User: What surface of the target does this binder cover, and from which sequences does the design start? The target is a dodecin domain-containing protein from a Bacillota bacterium, and the binder is an antibody Fv.
Target: MTVVKIIELLGESNTSWEDAVKNAVKSASSTVDNITGVEVLNMTAGVHDGDLTEYKANVQVAFAVKGTTER
Starting design, HC and LC variable domains: VH: QVQLQQSGSELVRPGASVKLSCKASGYTFTDYYMHWVKQRPGQGLEWIGTIDIEYDITYYDEKFKNKATLTVDTSSSTAFMQLSSLTSEDSAVYFCTRSEDTYSFADGFDYWGQGTLVTVSA VL: QAVVTQESALTTSPGETVTLTCRSSTGAVLRGNYANWVQEKPDHFFTGLIGDTNNRLPGVPARFSGSLIGHKAALTITGAQTEDESVYFCALLFGLTLVFGGGTKLTVL

Co-folded model of the target and the binder:
């Protein structure tokens, strides 16, 4: 049986929320294999002089691992 | 009683390697992440890396990716960190600390080992 | 690489309320940074105080609380005691990288 493990992390970008999500997935992919999906929990940004800045996305990244029942 | 008991101090030559240990007791070893942290005199703490013991997944700070290797022996409930190619910059106290296996892999560092002093000297 | 900044030193008196702060170089500190607070007492005696921004870890006295204030993580000690004289570190999670602040030396006189 394949088990899905979830890790939650914050992605950041100076460009956009989409880029923040992509950066989070890239960061996770450098360490864990078999990423199967991402869920965006929330998006935030700073505001400076009326402009959006400091885009951040809190995400959950799902990846497949061997379950103990597969042994 | 949760305890993290670390191995004794090390005096080593530059270029050598050292393997530090952290023996856990009083809890289910595989239910927790194990982290390793460096403290140099007059400096703060540096996170080295984390091991997800259940699935044998390691997370490293980029600075330590080619310096430290994290392993475990689940039969003895012991975590290990090997430091390679030692230089004077590796002279520090090294700590192990645990956190509960939740969605965040690095959150809630409730118990800490007593630290292991590593001195790299000619 | 993100830099986490804390006050280098603070002084308080027994019974006073003191707040330590933890700032990120990348902007506001959010719940997704999983702010943690750790206490170091003499001879490298570390204990965890706060996880996930405001969750007091088991056995930690109720006078310690964590929060987000003014885009920073904060550790508040309500009614400081002489044994609270310690170095306090915060840690923030950026992606899969944990970054500690430089630590705040709290003196209780």
């Amino acid at each position: 049986m394949t088990v899905v493990k979830i890790i939650e992390l914050l992605g950041e970008s100076n460009t956009s929320w989409e880029d923040a999500v992509k950066n989070a997935v890239k960061s996770a992919s450098s360490t864990v294999d078999n990423i199967t999906g991402v869920e965006v929990l929330n998006m935030t940004a700073g505001v400076h002089d009326g402009d959006l800045t400091e885009y951040k996305a809190n995400v959950q990244v799902a990846f497949a691992v061997k379950g103990t029942t597969e042994r | 009683q949760v305890q993290l008991q670390q191995s004794g101090s090390e005096l080593v030559r530059p270029g050598a390697s050292v393997k530090l240990s952290c023996k856990a007791s009083g809890y289910t070893f595989t239910d927790y992440y194990m982290h390793w942290v460096k403290q140099r005199p007059g400096q703060g703490l540096e996170w080295i890396g984390t091991i997800d013991i259940e699935y044998d997944i390691t997370y490293y700070d980029e600075k330590f990716k080619n310096k430290a290797t994290l392993t475990v022996d689940t039969s003895s409930s012991t975590a290990f960190m090997q430091l390679s190619s030692l230089t004077s910059e590796d002279s520090a106290v090294y700590f192990c600390t645990r956190s509960e296996d939740t969605y965040s892999f690095a959150d809630g560092f409730d118990y800490w080992g007593q630290g292991t002093l590593v001195t790299v000297s000619a | 690489q993100a830099v986490v900044t804390q006050e280098s030193a603070l002084t308080t008196s027994p019974g006073e309320t003191v707040t330590l702060t933890c700032r990120s170089s990348t902007g506001a500190v959010l719940r997704g940074n999983y702010a943690n607070w750790v206490q170091e007492k003499p001879d490298h005696f570390f204990t965890g105080l706060i996880g996930d921004t405001n969750n007091r870890l088991p056995g930690v006295p109720a006078r310690f609380s964590g929060s987000l204030i003014g885009h920073k993580a904060a550790l508040t000690i309500t009614g400081a005691q002489t044994e609270d004289e310690s170095v306090y570190f915060c840690a923030l999670l950026f992606g899969l990288t944990l970054v500690f602040g430089g630590g705040t030396k709290l003196t209780v006189l």

Expert: It covers mostly β-strand surface, plus the end of a neighbouring helix. Everything here, structures and outcomes alike, is computed; nothing has been measured. Residues are numbered sequentially along each chain.

In the starting model, HC Asp52 and Asp101 form salt bridges with target Lys5. HC Tyr103 lies over target Ile6 and Gln60, and its backbone hydrogen-bonds the backbone of target Glu8. HC Ile57 meets target Phe63. On the other side, LC Leu96 sits against target Ile7, Leu9 and Ala28, while the first LC loop reaches target Glu12, Thr44 and Lys56. This design is the first reference; a variant replaces it only by scoring above it.

User: Take LC Leu96Tyr, in the third LC loop. What happens?

Expert: Leu96 fills a greasy patch formed by target Ile7, Leu9 and Ala28. The variant scores below the reference, which stays. The model gives no dependable placement for Tyr96, so its contacts are unknown. A likely reason is size: the bulkier, more polar tyrosine may not fit where leucine did.

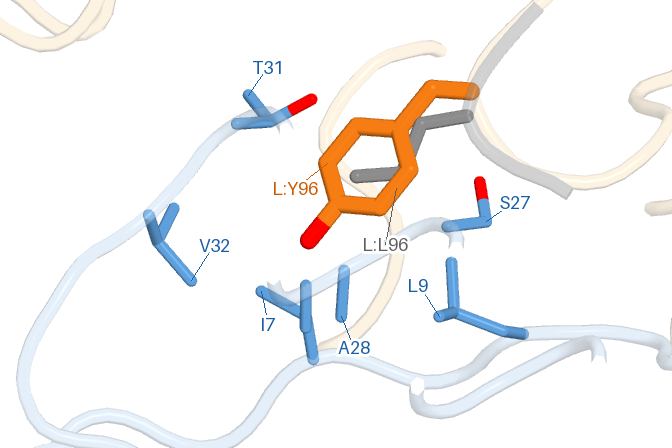
Close-up of LC Leu96Tyr, old side chain gray and new one orange, with target residues including Ile7, Leu9 and Ala28 in blue. In every panel, a dashed line is a polar contact in that particular model; a bond that most other predictions lack is treated as absent in the text.

User: And HC Asp101Lys together with HC Tyr103Thr, both in the third HC loop?

Expert: Asp101 pairs with target Lys5; Tyr103 covers target Ile6 and Gln60 and makes the backbone bond to Glu8. With both replacements, the variant scores below the reference, so neither is kept. Again the interface can't be placed with confidence. Lys101 would put a positive charge where one already sits on the target, a plausible cause, though the pair doesn't show which replacement matters more.

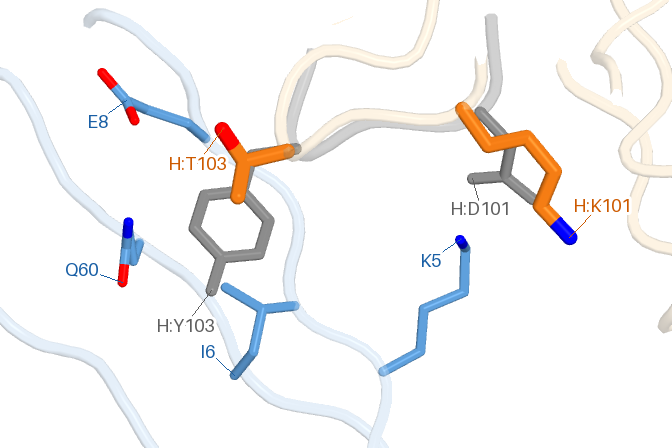
Close-up of HC Asp101Lys and Tyr103Thr with target Lys5, Ile6, Glu8 and Gln60.

User: What about HC Tyr59Lys with LC Gly32Met?

Expert: Tyr59, in the second HC loop, rests on target Thr31 and Val32. Gly32, in the first LC loop, only grazes target Leu10 and Asn58. This variant scores far below the reference, which is unchanged. No reliable pose comes with it. Exchanging an aromatic ring for a charged chain beside Val32 may contribute, but methionine could be equally to blame.

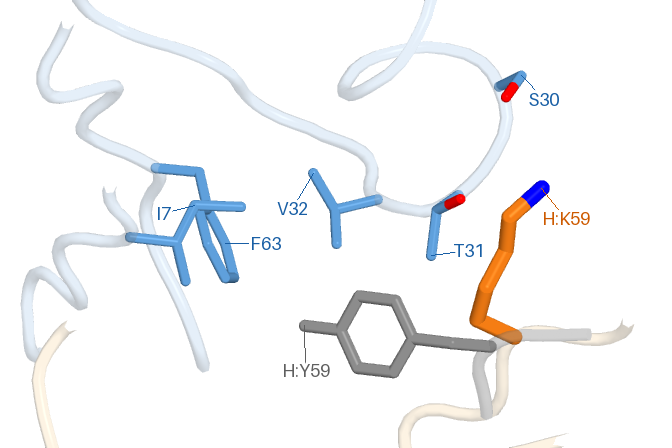
Close-up of HC Tyr59Lys with target residues including Thr31, Val32 and Phe63.

User: Now LC Thr26His, in the first LC loop?

Expert: Thr26 has one hydrogen bond, to target Glu12. The variant scores above the reference and becomes the new one. His26 keeps that bond, also packs against Glu12, and adds a hydrogen bond from its backbone to target Lys56. The larger, still polar side chain probably suits this spot by covering more of Glu12.

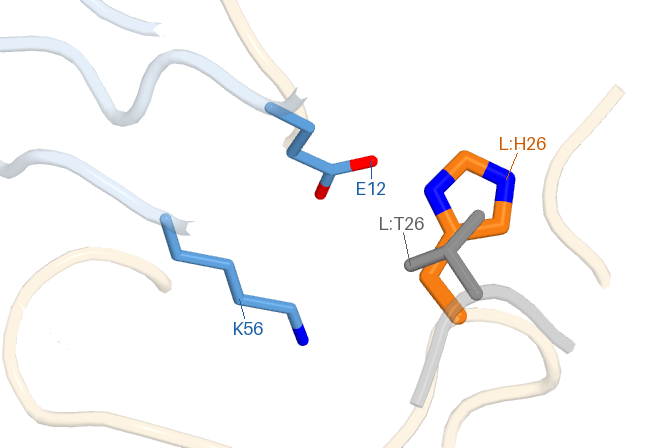
Close-up of LC Thr26His with target Glu12 and Lys56.

User: With His26 in place, what does LC Leu96Thr do?

Expert: Leu96 still touches target Ile7, Leu9 and Ala28. The variant scores below the reference, so leucine stays. Thr96 keeps Leu9 and gains hydrogen bonds to target Ser27 from both its backbone and its side chain, but loses Ile7 and Ala28. The new polar contacts apparently don't repay the lost greasy ones.

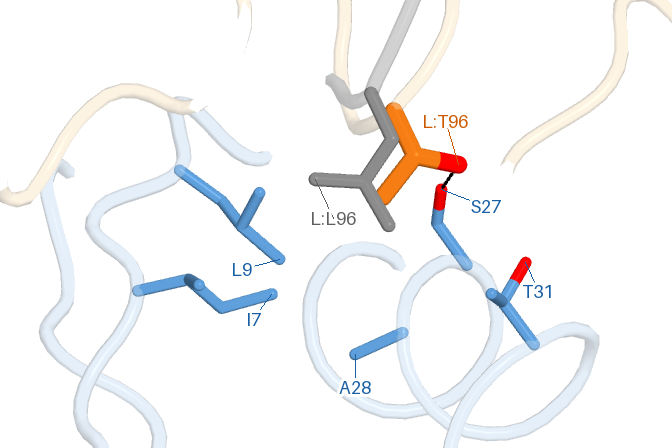
Close-up of LC Leu96Thr with target residues including Ile7, Leu9, Ser27 and Ala28.

User: HC Ile57Leu looks like a small step. How does it fare?

Expert: Ile57, in the second HC loop, packs against target Phe63. The variant scores below the reference, and isoleucine remains. Leu57 meets the same Phe63, so the contacts don't explain the drop. The two side chains differ only in where they branch, which may affect the fit.

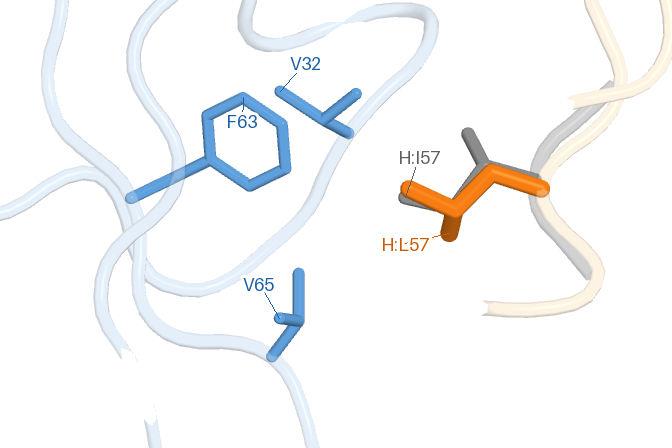
Close-up of HC Ile57Leu with target Val32, Phe63 and Val65.

User: Next, HC Asp56Gly with LC Leu30Val?

Expert: Asp56 forms a salt bridge with target Arg71, at the end of the target chain. Leu30 packs on target Leu10, Thr44 and Lys56. The variant scores above the reference, and both replacements carry forward. Gly56 has no lasting contact, and Val30 keeps Leu10 and Lys56 but loses Thr44; elsewhere, HC Tyr103 now also packs on Glu8. Fewer direct contacts with a better score is not something the contacts explain, and the pair leaves the credit undivided.

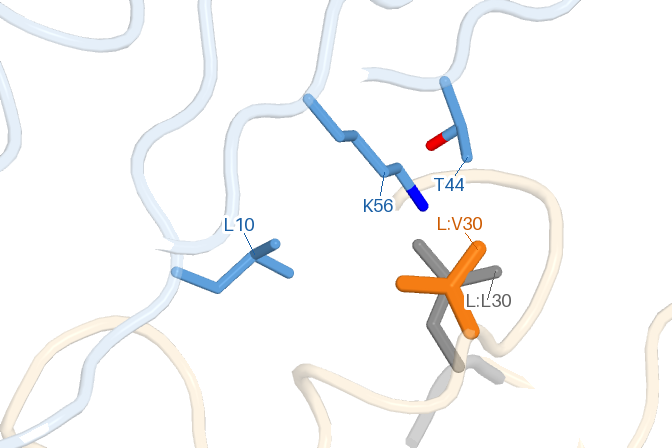
Close-up of LC Leu30Val with target Leu10, Thr44 and Lys56.

User: What of HC Tyr103Trp with LC Asn33Phe?

Expert: Tyr103 now touches target Ile6, Glu8 and Gln60, besides its backbone bond to Glu8. Asn33 only brushes target Leu10. The variant scores below the reference, which holds. Trp103 keeps the backbone bond and Gln60 but loses its packing on Ile6 and Glu8. Phe33 gains Leu10 and Lys56, while LC Ala28 loses its backbone hydrogen bond to Lys56. Two larger rings may crowd the interface, though which one costs more is unclear.

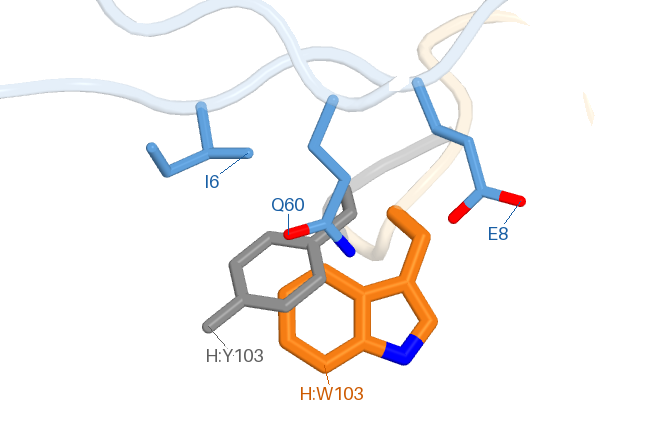
Close-up of HC Tyr103Trp with target Ile6, Glu8 and Gln60.

User: And going the other way, HC Tyr103Gly with LC Phe94Ile?

Expert: Tyr103 has the contacts just described; Phe94, in the third LC loop, barely meets target Glu12. The variant scores level with the reference, which is retained. Gly103 keeps only the backbone bond to Glu8, Ile94 has no steady contact, and His26 stops packing on Glu12. Perhaps the tyrosine side chain adds little to the prediction, or one replacement offsets the other.

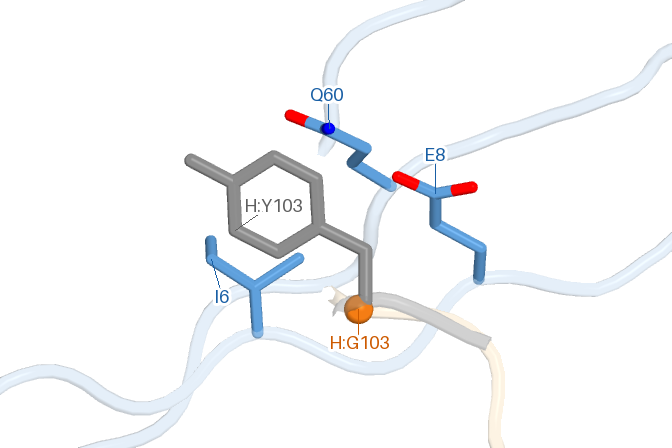
Close-up of HC Tyr103Gly with target Ile6, Glu8 and Gln60.

User: HC Asp101Asn with LC Leu96Pro?

Expert: This touches the salt bridge to target Lys5 and the greasy contact with Ile7, Leu9 and Ala28. The variant scores below the reference, so both originals stay. Asn101 still hydrogen-bonds Lys5 but has no charge to pair with it. Pro96 reaches Leu9 and Ser27 only. Either loss could account for the result.

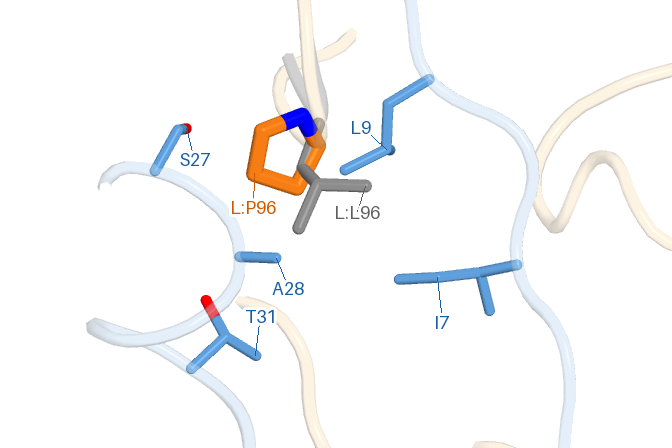
Close-up of LC Leu96Pro with target residues including Ile7, Leu9, Ser27 and Ala28.

User: LC Phe94Arg would face an acid. Does that matter?

Expert: Phe94 hardly touches target Glu12. The variant scores below the reference, and phenylalanine stays. Arg94 does form a salt bridge with Glu12 and packs on it, but His26 loses both its hydrogen bond to Glu12 and its packing there. The arginine seems to compete for an acid that is already engaged.

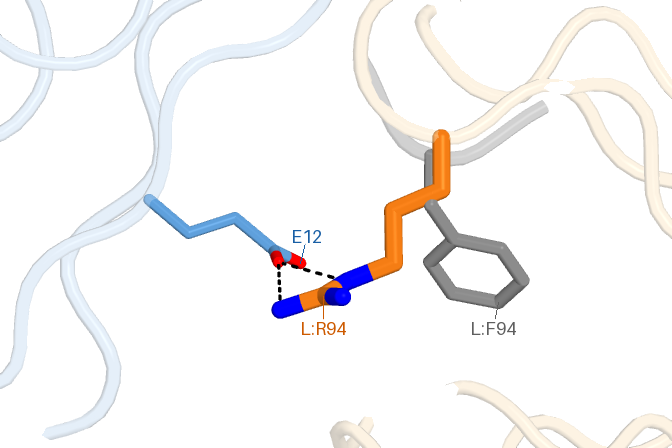
Close-up of LC Phe94Arg with target Glu12.

User: HC Tyr103Asp with LC His26Thr?

Expert: Tyr103 packs on target Ile6, Glu8 and Gln60; His26 holds Glu12 and Lys56. The variant scores below the reference, which keeps both. Asp103 retains the backbone bond but brings a negative charge close to Glu8, and Thr26 retains only the Glu12 hydrogen bond. Repulsion and the lost histidine contacts are both plausible causes.

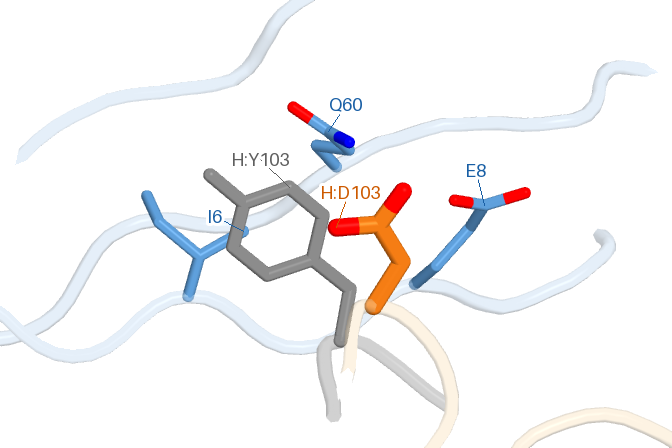
Close-up of HC Tyr103Asp with target Ile6, Glu8 and Gln60.

User: HC Ile57Trp with HC Thr58Ser?

Expert: Ile57 packs on target Phe63, and Thr58 just touches Thr31. The variant scores far below the reference, so neither is adopted. Trp57 leaves Phe63 for Val32 and Val65; Ser58 makes only faint contact with Thr31 and Arg71. Tryptophan is probably too large for isoleucine's place, though the serine isn't tested alone.

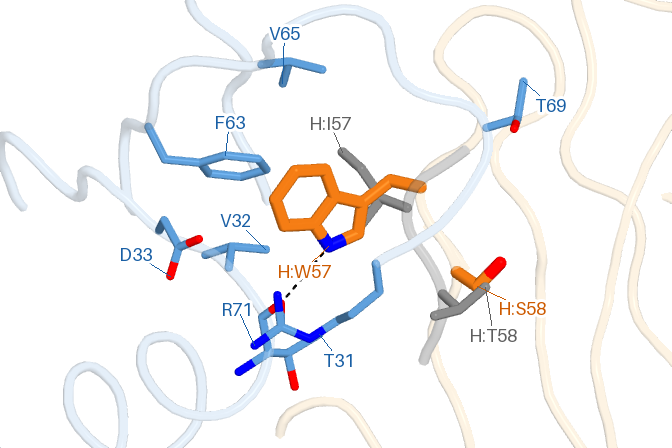
Close-up of HC Ile57Trp and Thr58Ser with target residues including Thr31, Val32, Phe63 and Val65.

User: HC Ser104Arg with LC Ala28Leu?

Expert: Ser104 has no steady contact, and Ala28 offers a backbone hydrogen bond to target Lys56. The variant scores above the reference and takes its place, with both replacements. Arg104 lightly touches Glu8, Leu28 keeps the backbone bond, and Val30 regains Thr44. An arginine near an acid is favourable in charge, but the pair can't be separated.

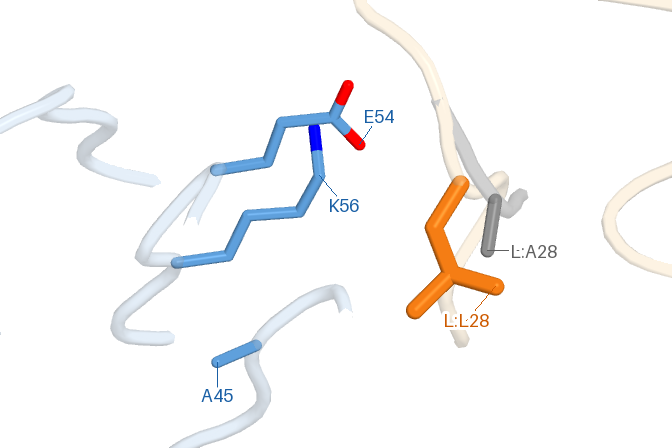
Close-up of LC Ala28Leu with target Ala45, Glu54 and Lys56.

User: From there, LC Leu28Arg?

Expert: Leu28 contributes just its backbone bond to Lys56. The variant scores above the reference and replaces it. Arg28's side chain forms a salt bridge with target Glu54, and hydrogen bonds to Thr44 and to the backbone of Glu54. It packs on Ala45, Gly46, Glu54 and Lys56, and its own backbone bonds Glu54 and Lys56. Val30 loses Thr44. A long, positive side chain likely suits this spot because an acid lies within reach.

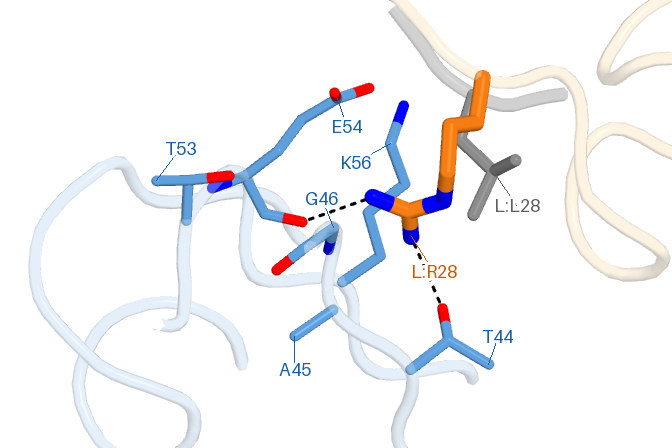
Close-up of LC Leu28Arg with target residues including Thr44, Glu54 and Lys56.

User: Which design is best overall?

Expert: That last variant, which is predicted to be far better than the starting design. It carries HC Asp56Gly and Ser104Arg, and LC Thr26His, Ala28Arg and Leu30Val.
Best design: VH: QVQLQQSGSELVRPGASVKLSCKASGYTFTDYYMHWVKQRPGQGLEWIGTIDIEYGITYYDEKFKNKATLTVDTSSSTAFMQLSSLTSEDSAVYFCTRSEDTYRFADGFDYWGQGTLVTVSA VL: QAVVTQESALTTSPGETVTLTCRSSHGRVVRGNYANWVQEKPDHFFTGLIGDTNNRLPGVPARFSGSLIGHKAALTITGAQTEDESVYFCALLFGLTLVFGGGTKLTVL

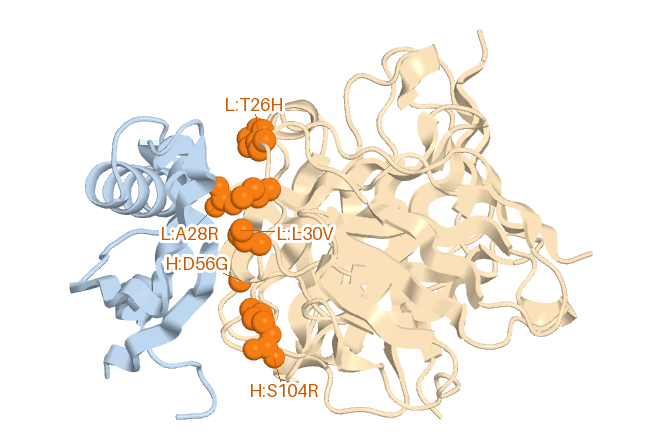
The whole complex, target pale blue and binder pale orange, with the side chains that differ from the start as orange spheres.

User: So what does this target want from a binder?

Expert: The predictions favor a greasy, leucine-sized side chain at LC 96, against target Ile7, Leu9 and Ala28; tyrosine and threonine each score lower alone, and proline does in a pair. They favor isoleucine at HC 57 by Phe63, with leucine lower and tryptophan, in a pair, far lower.

Around the first LC loop, they favor polar reach: histidine at 26 for Glu12 and Lys56, and arginine at 28 for Glu54. Both gains come from single replacements. A second group aimed at Glu12, as with Arg94, is best avoided if it displaces His26.

An acid at HC 101 facing Lys5 looks worth keeping, although lysine and asparagine were tried only in pairs. Tyr59 deserves the same caution. At HC 103 the side chain looks less critical, since glycine in a pair scores level, but an acid near Glu8 is a poor bet. The benefits of Gly56, Val30 and Arg104 remain tied to their partners.